Designing a minibinder against a Pseudomonadaceae lipoprotein

Target, a lipoprotein from Pseudomonadaceae: MPRILLLAMAALLSACASEPEKEAPPPPTVVQLQIEASADLNALPGGAGTPVRVRLYELRNATTFSRADYFSLVDKAQATLAADLVAQDELLVKPSDRQMQERTLDEGTRQFGIVVGYRELDAAVWRDVITVPLNQTSAYSLKFGARGVTVAPAPITEH

Starting minibinder: EEEIFELFEELYEEFKDNPKFRFKLDNYFDMFTYFEEQGENEEDADEIYEQLLEIYEIYRKYKREQ

Structure prediction before any mutation:
Amino acid sequence: MPRILLLAMAALLSACASEPEKEAPPPPTVVQLQIEASADLNALPGGAGTPVRVRLYELRNATTFSRADYFSLVDKAQATLAADLVAQDELLVKPSDRQMQERTLDEGTRQFGIVVGYRELDAAVWRDVITVPLNQTSAYSLKFGARGVTVAPAPITEH
Amino acid sequence: EEEIFELFEELYEEFKDNPKFRFKLDNYFDMFTYFEEQGENEEDADEIYEQLLEIYEIYRKYKREQ
Repeated sequence: MPRILLLAMAALLSACASEPEKEAPPPPTVVQLQIEASADLNALPGGAGTPVRVRLYELRNATTFSRADYFSLVDKAQATLAADLVAQDELLVKPSDRQMQERTLDEGTRQFGIVVGYRELDAAVWRDVITVPLNQTSAYSLKFGARGVTVAPAPITEH
Repeated sequence: EEEIFELFEELYEEFKDNPKFRFKLDNYFDMFTYFEEQGENEEDADEIYEQLLEIYEIYRKYKREQ
């Protein structure tokens, strides 16, 4: 058994070194939406609350979104927003609704746009935009009143 | 009723190329279904139905006169 065979066995033992650690992917971007609607949401002239359609937009850039008219955003979103549009969704909000939603956003998303289908568009605050911090969870209060949406930061809810 | 949903379907088809009118139809549909679901505002649901019938009749008269 020549010394060459012993050297080969030692070389094989040295090959058990651990492999380099793989780079971890960045954390997801998550938004928690606390949705509240007033009893007089989207009210008729007599004061009775009515439901409203709320549309949510994931955006790479909010410049065009902030300038466009309601119908361009709702009926022609892809043509209007083009490469700025990452994703969109729609929900129905009813008078006195209280909901919590959690959404994982696309990694290309930088802003979160909100469009609200109030009956009296000209008299309503029907649009808002949130700049979303990347790779972390953030929480927002979305309050839908008689003729306007209000957005504010909110405490993060664990799990 | 079945007849109200047939009216909505006819109005959506008649106004499919008019985004502002479809927006109004969506509002009427959502209000009607919400008030029916609540049960306590049946008068408001009936009023919405009557408004839709009036709009449809005006539209039909206009088309006949063209």

All structures and binding outcomes described here are computational predictions, and none has been measured.

Variant 1. K20R+K24L+M31I ranked worse than the starting design, which remained the parent sequence. The binder's Arg20 kept lysine's contact with target Phe71 and added a salt bridge to target Asp122. Its Ile31 met target Leu44 and Thr50 as methionine had, while its Leu24 only grazed target Arg119. Binder Asp26 lost its salt bridge to target Arg53, but no single substitution could be blamed.

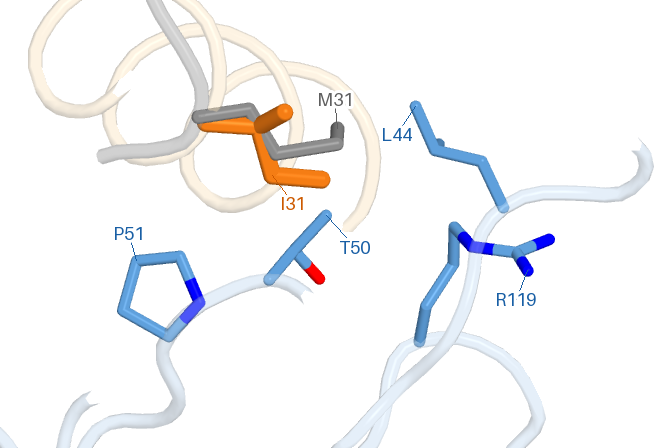
M31I near target Leu44, Thr50, Pro51 and Arg119, with the old side chain gray, the new one orange and target residues blue. Here and below, any dashes link polar atoms that lie close in one sampled model; the text follows the consensus of the predictions, so the two can differ.

Variant 2. F23I+D44G left the ranking about the same and was not kept. In the binder's second helix, Ile23 lay against the same target residues as phenylalanine: Tyr70, Phe71, Gly117 and Leu121. This suggested that the site did not require an aromatic ring. In the third helix, the binder gave up only Asp44's faint contact with target Ala48.

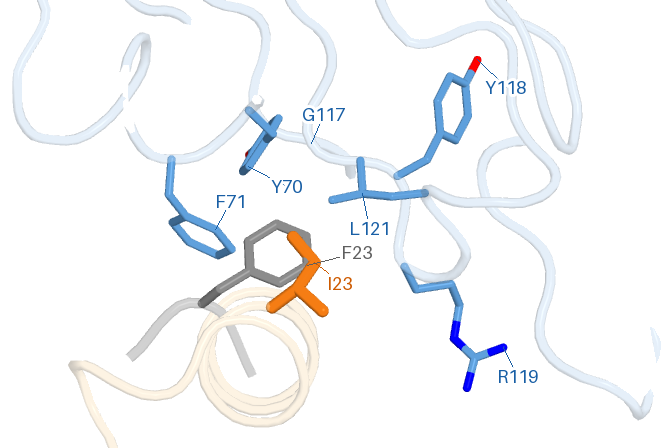
F23I beside target Tyr70, Phe71, Gly117 and Leu121.

Variant 3. F23G+N27H+Y34K was computed to be highly unfavorable, and the binder could no longer be placed reliably. The parent's Phe23 had rested against target Tyr70 and Phe71, its Asn27 against Arg119, and its Tyr34 against Pro51, Lys94 and Pro95. Removing two aromatic rings and introducing a positive charge near target Lys94 were plausible causes, though they were not tested separately.

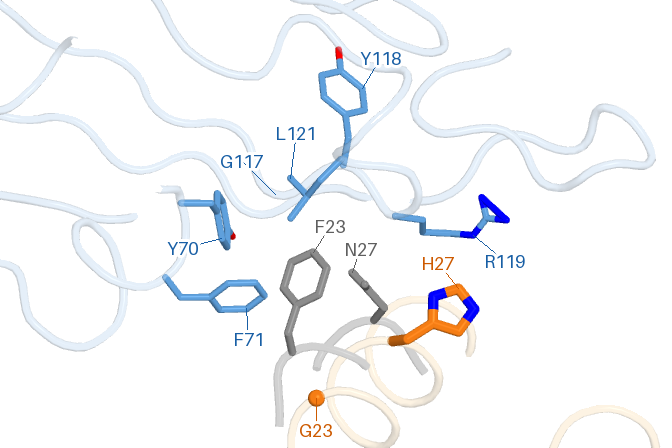
F23G+N27H laid onto the earlier design's pose, near target Tyr70, Phe71 and Arg119.

Variant 4. With P19V+N27I, the modelled interaction got weaker. The binder's Val19 made fuller contact with target Phe71 and Asp75 than proline had, and its Ile27 took over asparagine's place against target Arg119. Binder Phe23 shifted from target Gly117 and Leu121 toward Val74 and Asp75. The added contacts did not translate into a better ranking.

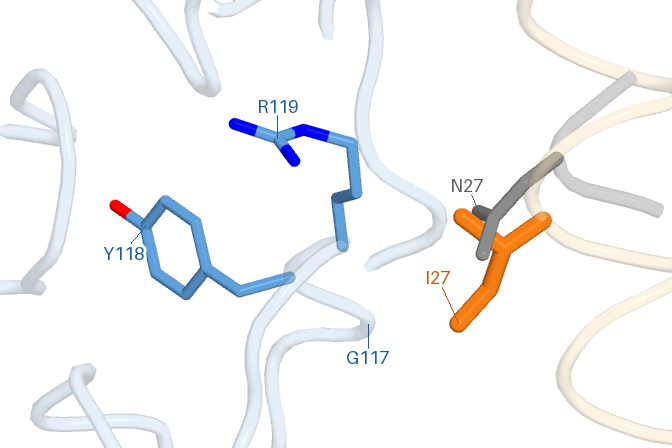
N27I beside target Gly117, Tyr118 and Arg119.

Variant 5. R22F+F35G+D44Q ranked far worse and gave no dependable model of the complex. The parent's Arg22 had formed a salt bridge with target Asp75, which phenylalanine cannot do. Its Phe35 had covered target Leu44 and Thr50, and glycine both lacks a side chain and tends to destabilize helices. Either loss probably mattered more than replacing the binder's peripheral Asp44.

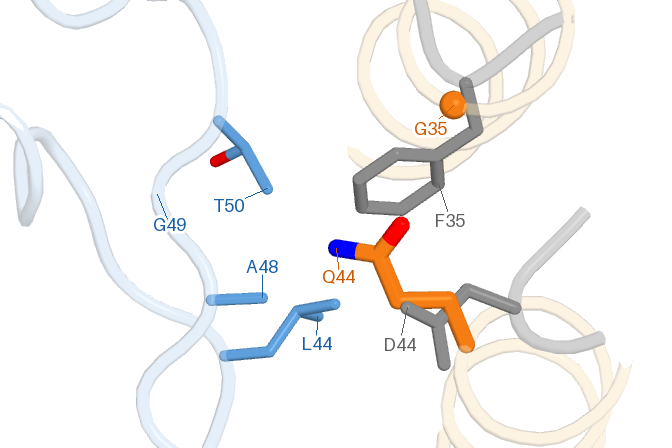
F35G+D44Q near target Leu44, Ala48, Gly49 and Thr50.

Variant 6. K20R+N27I was expected to enhance affinity and became the parent sequence. The binder's Arg20 stayed against target Phe71 and gained a salt bridge to Asp69. Binder Ile27, now joined by Tyr28, lay along target Arg119, whose hydrocarbon stem can accommodate nonpolar neighbors. Binder Gln51 reached target Pro45, while binder Asp26 lost target Arg53. Each substitution had already appeared in a poorer variant, so their value seemed to depend on context.

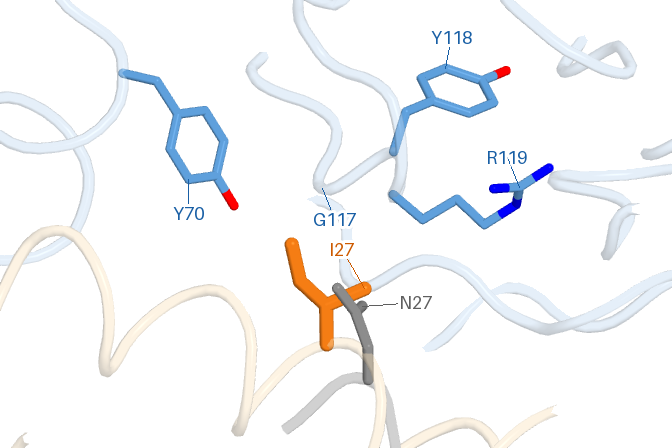
N27I among target Tyr70, Gly117, Tyr118 and Arg119.

Variant 7. E47D made the modelled interaction much weaker. From the third helix, the binder's Glu47 had touched target Leu44 and Pro45 and hydrogen-bonded to the backbone of Gly46. Aspartate made no lasting contact, and binder Met31 and Gln51 also lost target contacts. Since aspartate has the same charge but is one methylene shorter, reach was probably what this loop required.

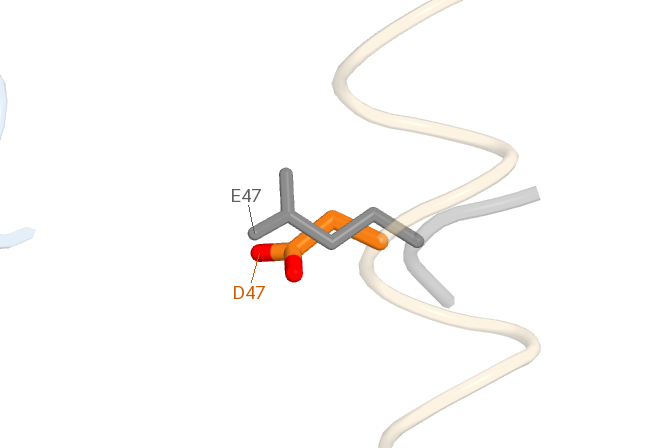
E47D with the old binder laid onto the new pose and no target residue close enough to draw.

Variant 8. E3R made no appreciable difference to the ranking, and the parent sequence was retained. Position 3 sat in the binder's first helix, where neither side chain engaged the target consistently. That probably explained why even a charge reversal was tolerated.

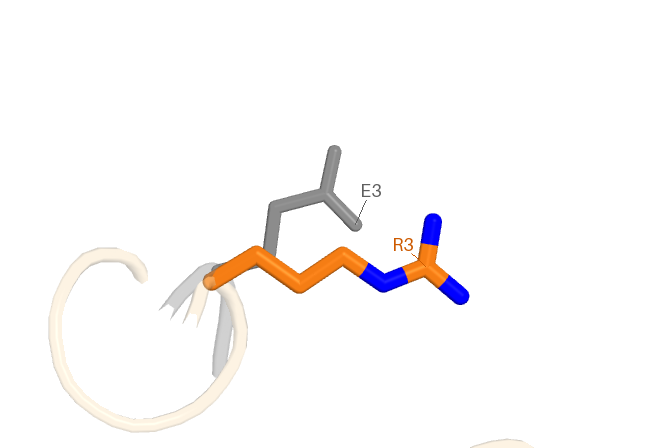
E3R, with no target residue close enough to draw.

Variant 9. A large reduction in affinity was predicted for P19Y+M31G. The binder's Tyr19 added target Asp75 to proline's contact with Phe71. However, binder Met31 had spanned target Leu44, Thr50 and Arg119, whereas glycine only brushed Thr50 and Pro51. Binder Glu47 and Gln51 also lost target Pro45. Emptying position 31 was a likely cause, and regaining the salt bridge from binder Asp26 to target Arg53 did not compensate.

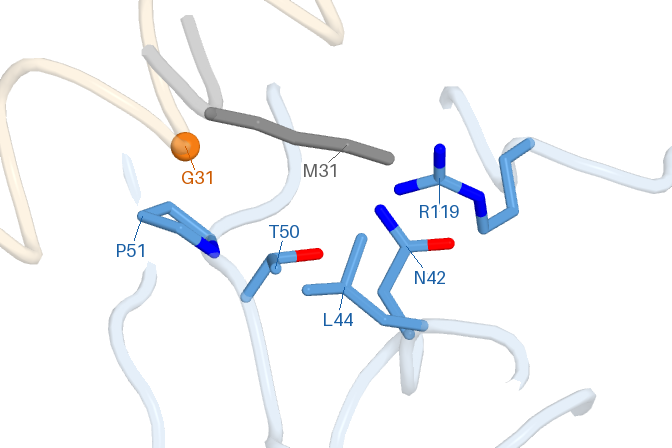
M31G near target Asn42, Leu44, Thr50, Pro51 and Arg119.

Variant 10. R20E+E47D ranked far below the parent sequence. The binder's Glu20 still touched target Phe71 but, being negative, could not keep arginine's salt bridge with Asp69. Binder Asp47 again failed to hold the target's Leu44 to Gly46 loop. Because E47D alone had been very costly, this variant revealed little about position 20.

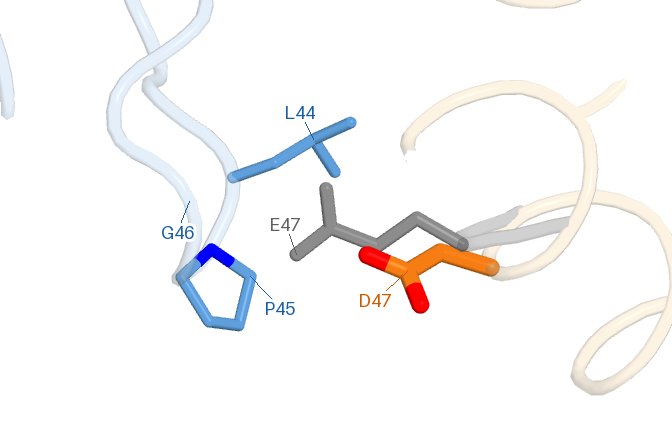
E47D near target Leu44, Pro45 and Gly46.

Variant 11. Y34E was computed to be strongly unfavorable, leaving the binder's placement uncertain. Its Tyr34 had rested against target Pro51, Lys94 and Pro95. Aromatic rings stack well on prolines, and the possibility of pairing glutamate with the lysine apparently could not replace that surface. This single substitution showed how much the model depended on position 34.

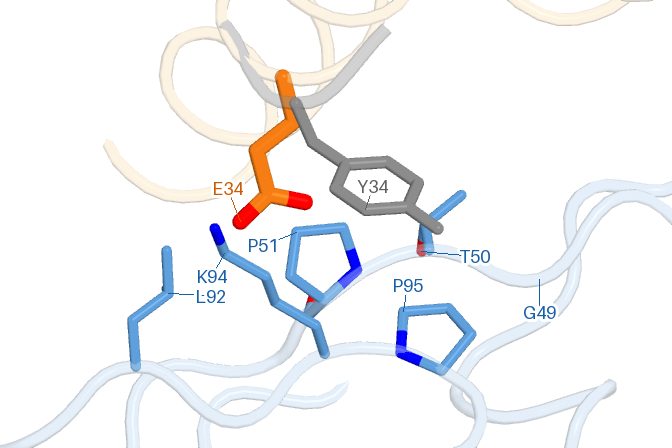
Y34E laid onto the earlier design's pose, near target Pro51, Leu92, Lys94 and Pro95.

Variant 12. F23I strengthened the modelled interaction and was carried forward. In this parent, binder Phe23 faced target Phe71, Val74 and Asp75, and isoleucine kept those contacts, while binder Met31 lost target Leu44. The contacts did not explain the gain, though a compact hydrophobic side chain may have fitted better. In variant 2, with a different parent and with D44G, the same substitution had brought no improvement.

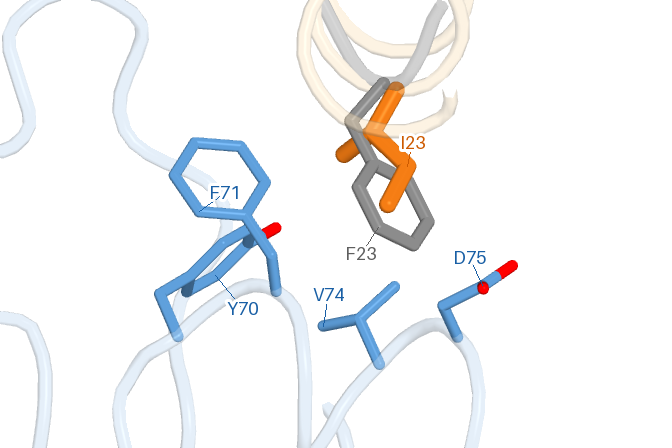
F23I beside target Tyr70, Phe71, Val74 and Asp75.

Variant 13. P19V ranked worse and was set aside. The binder's Val19 touched target Asp75 just as proline had, and binder Met31 and Ile48 gained contact with target Leu44. Nothing in these contacts accounted for the decline.

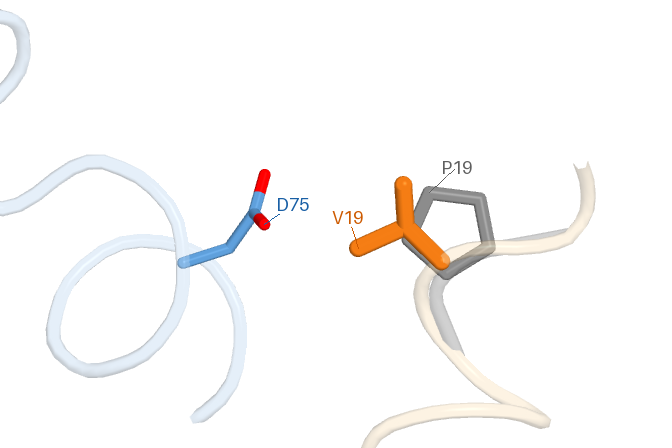
P19V beside target Asp75.

Variant 14. I23L+Y34W+E37Q was expected to reduce affinity sharply. The binder's Leu23 kept target Phe71 and Val74 but traded Asp75 for Tyr70, and its Trp34 met the same prolines and lysine as tyrosine. Neutral Gln37 lost the salt bridge that binder Glu37 had made with target Lys94. That was the clearest chemical loss, although either hydrophobic replacement could also have fitted poorly.

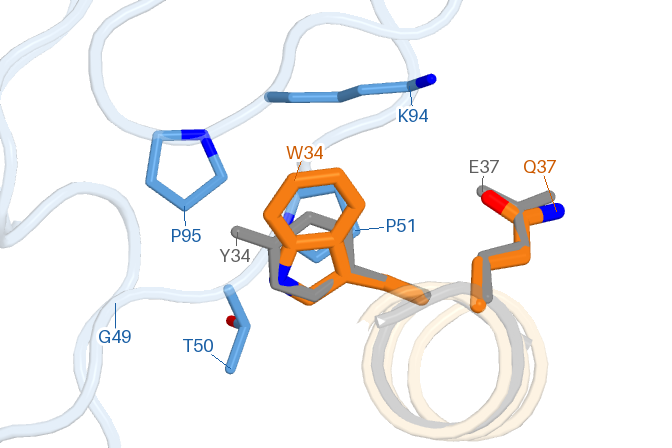
Y34W+E37Q near target Pro51, Lys94 and Pro95.

Variant 15. The modelled interaction became much weaker with P19V+M31Y. Binder Val19 stayed against target Asp75. Binder Tyr31 kept methionine's contacts with target Thr50 and Arg119, added Leu44 and Pro51, and hydrogen-bonded to Asn42. Yet binder Ile23, Ile27 and Asp30 lost target Asp75, Arg119 and Leu92, respectively. The decline exceeded that of P19V alone, suggesting that the bulky ring displaced the helix.

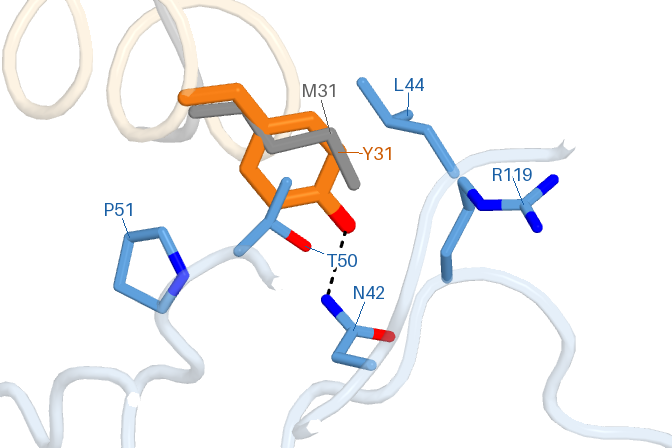
M31Y among target Asn42, Leu44, Thr50, Pro51 and Arg119.

Variant 16. E9A+P19V+M31I ranked better and was adopted. Binder position 9 stayed clear of the target, Val19 kept target Asp75, and Ile31 kept target Thr50 and Arg119. Binder Tyr28 and Gln51 gained hydrogen bonds to that arginine, while binder Ile23 lost target Asp75. Since P19V alone had ranked worse, the benefit presumably involved the other substitutions. Isoleucine may have helped organize the surroundings of Arg119, but its effect was not separated from that of E9A.

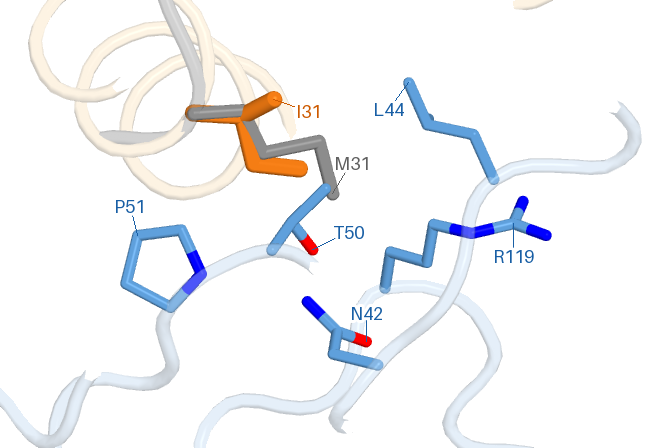
M31I among target Asn42, Leu44, Thr50, Pro51 and Arg119.

Variant 16 was the best design overall. It carried E9A+P19V+K20R+F23I+N27I+M31I and ranked far better than the start, with a confidently predicted interface.

Final sequence: EEEIFELFAELYEEFKDNVRFRIKLDIYFDIFTYFEEQGENEEDADEIYEQLLEIYEIYRKYKREQ

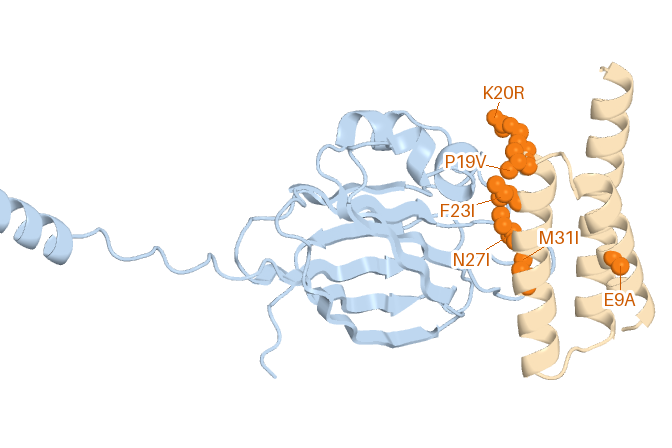
The final complex, with the target pale blue, the binder pale orange and side chains that differ from the start as orange spheres.

Against this target, the predictions favored a helix bearing well-fitted hydrophobic side chains. These were binder Ile23 against target Phe71 and Val74, Ile27 against Arg119, and the medium-sized Ile31 against Thr50 and Arg119. Aromatic residues covered the target's loops, with binder Tyr34 on Pro51, Lys94 and Pro95, and binder Phe35 on Leu44, Ala48 and Thr50.

The favored design also matched the target's polar groups. Binder Arg22, Asp30 and Glu37 paired with target Asp75, Arg53 and Lys94, respectively, and binder Tyr28 and Gln51 hydrogen-bonded to target Arg119. Binder Glu47 was long enough to reach the backbone of target Gly46. Binder Arg20 ended against target Phe71, without its earlier salt bridge.

The predictions argued most directly against shortening binder Glu47 or replacing Tyr34 with glutamate. Combined substitutions also cautioned against glycine at binder positions 23, 31 and 35, tyrosine at 31, and removing the charges at 22 and 37. Extra contacts alone did not ensure a better ranking.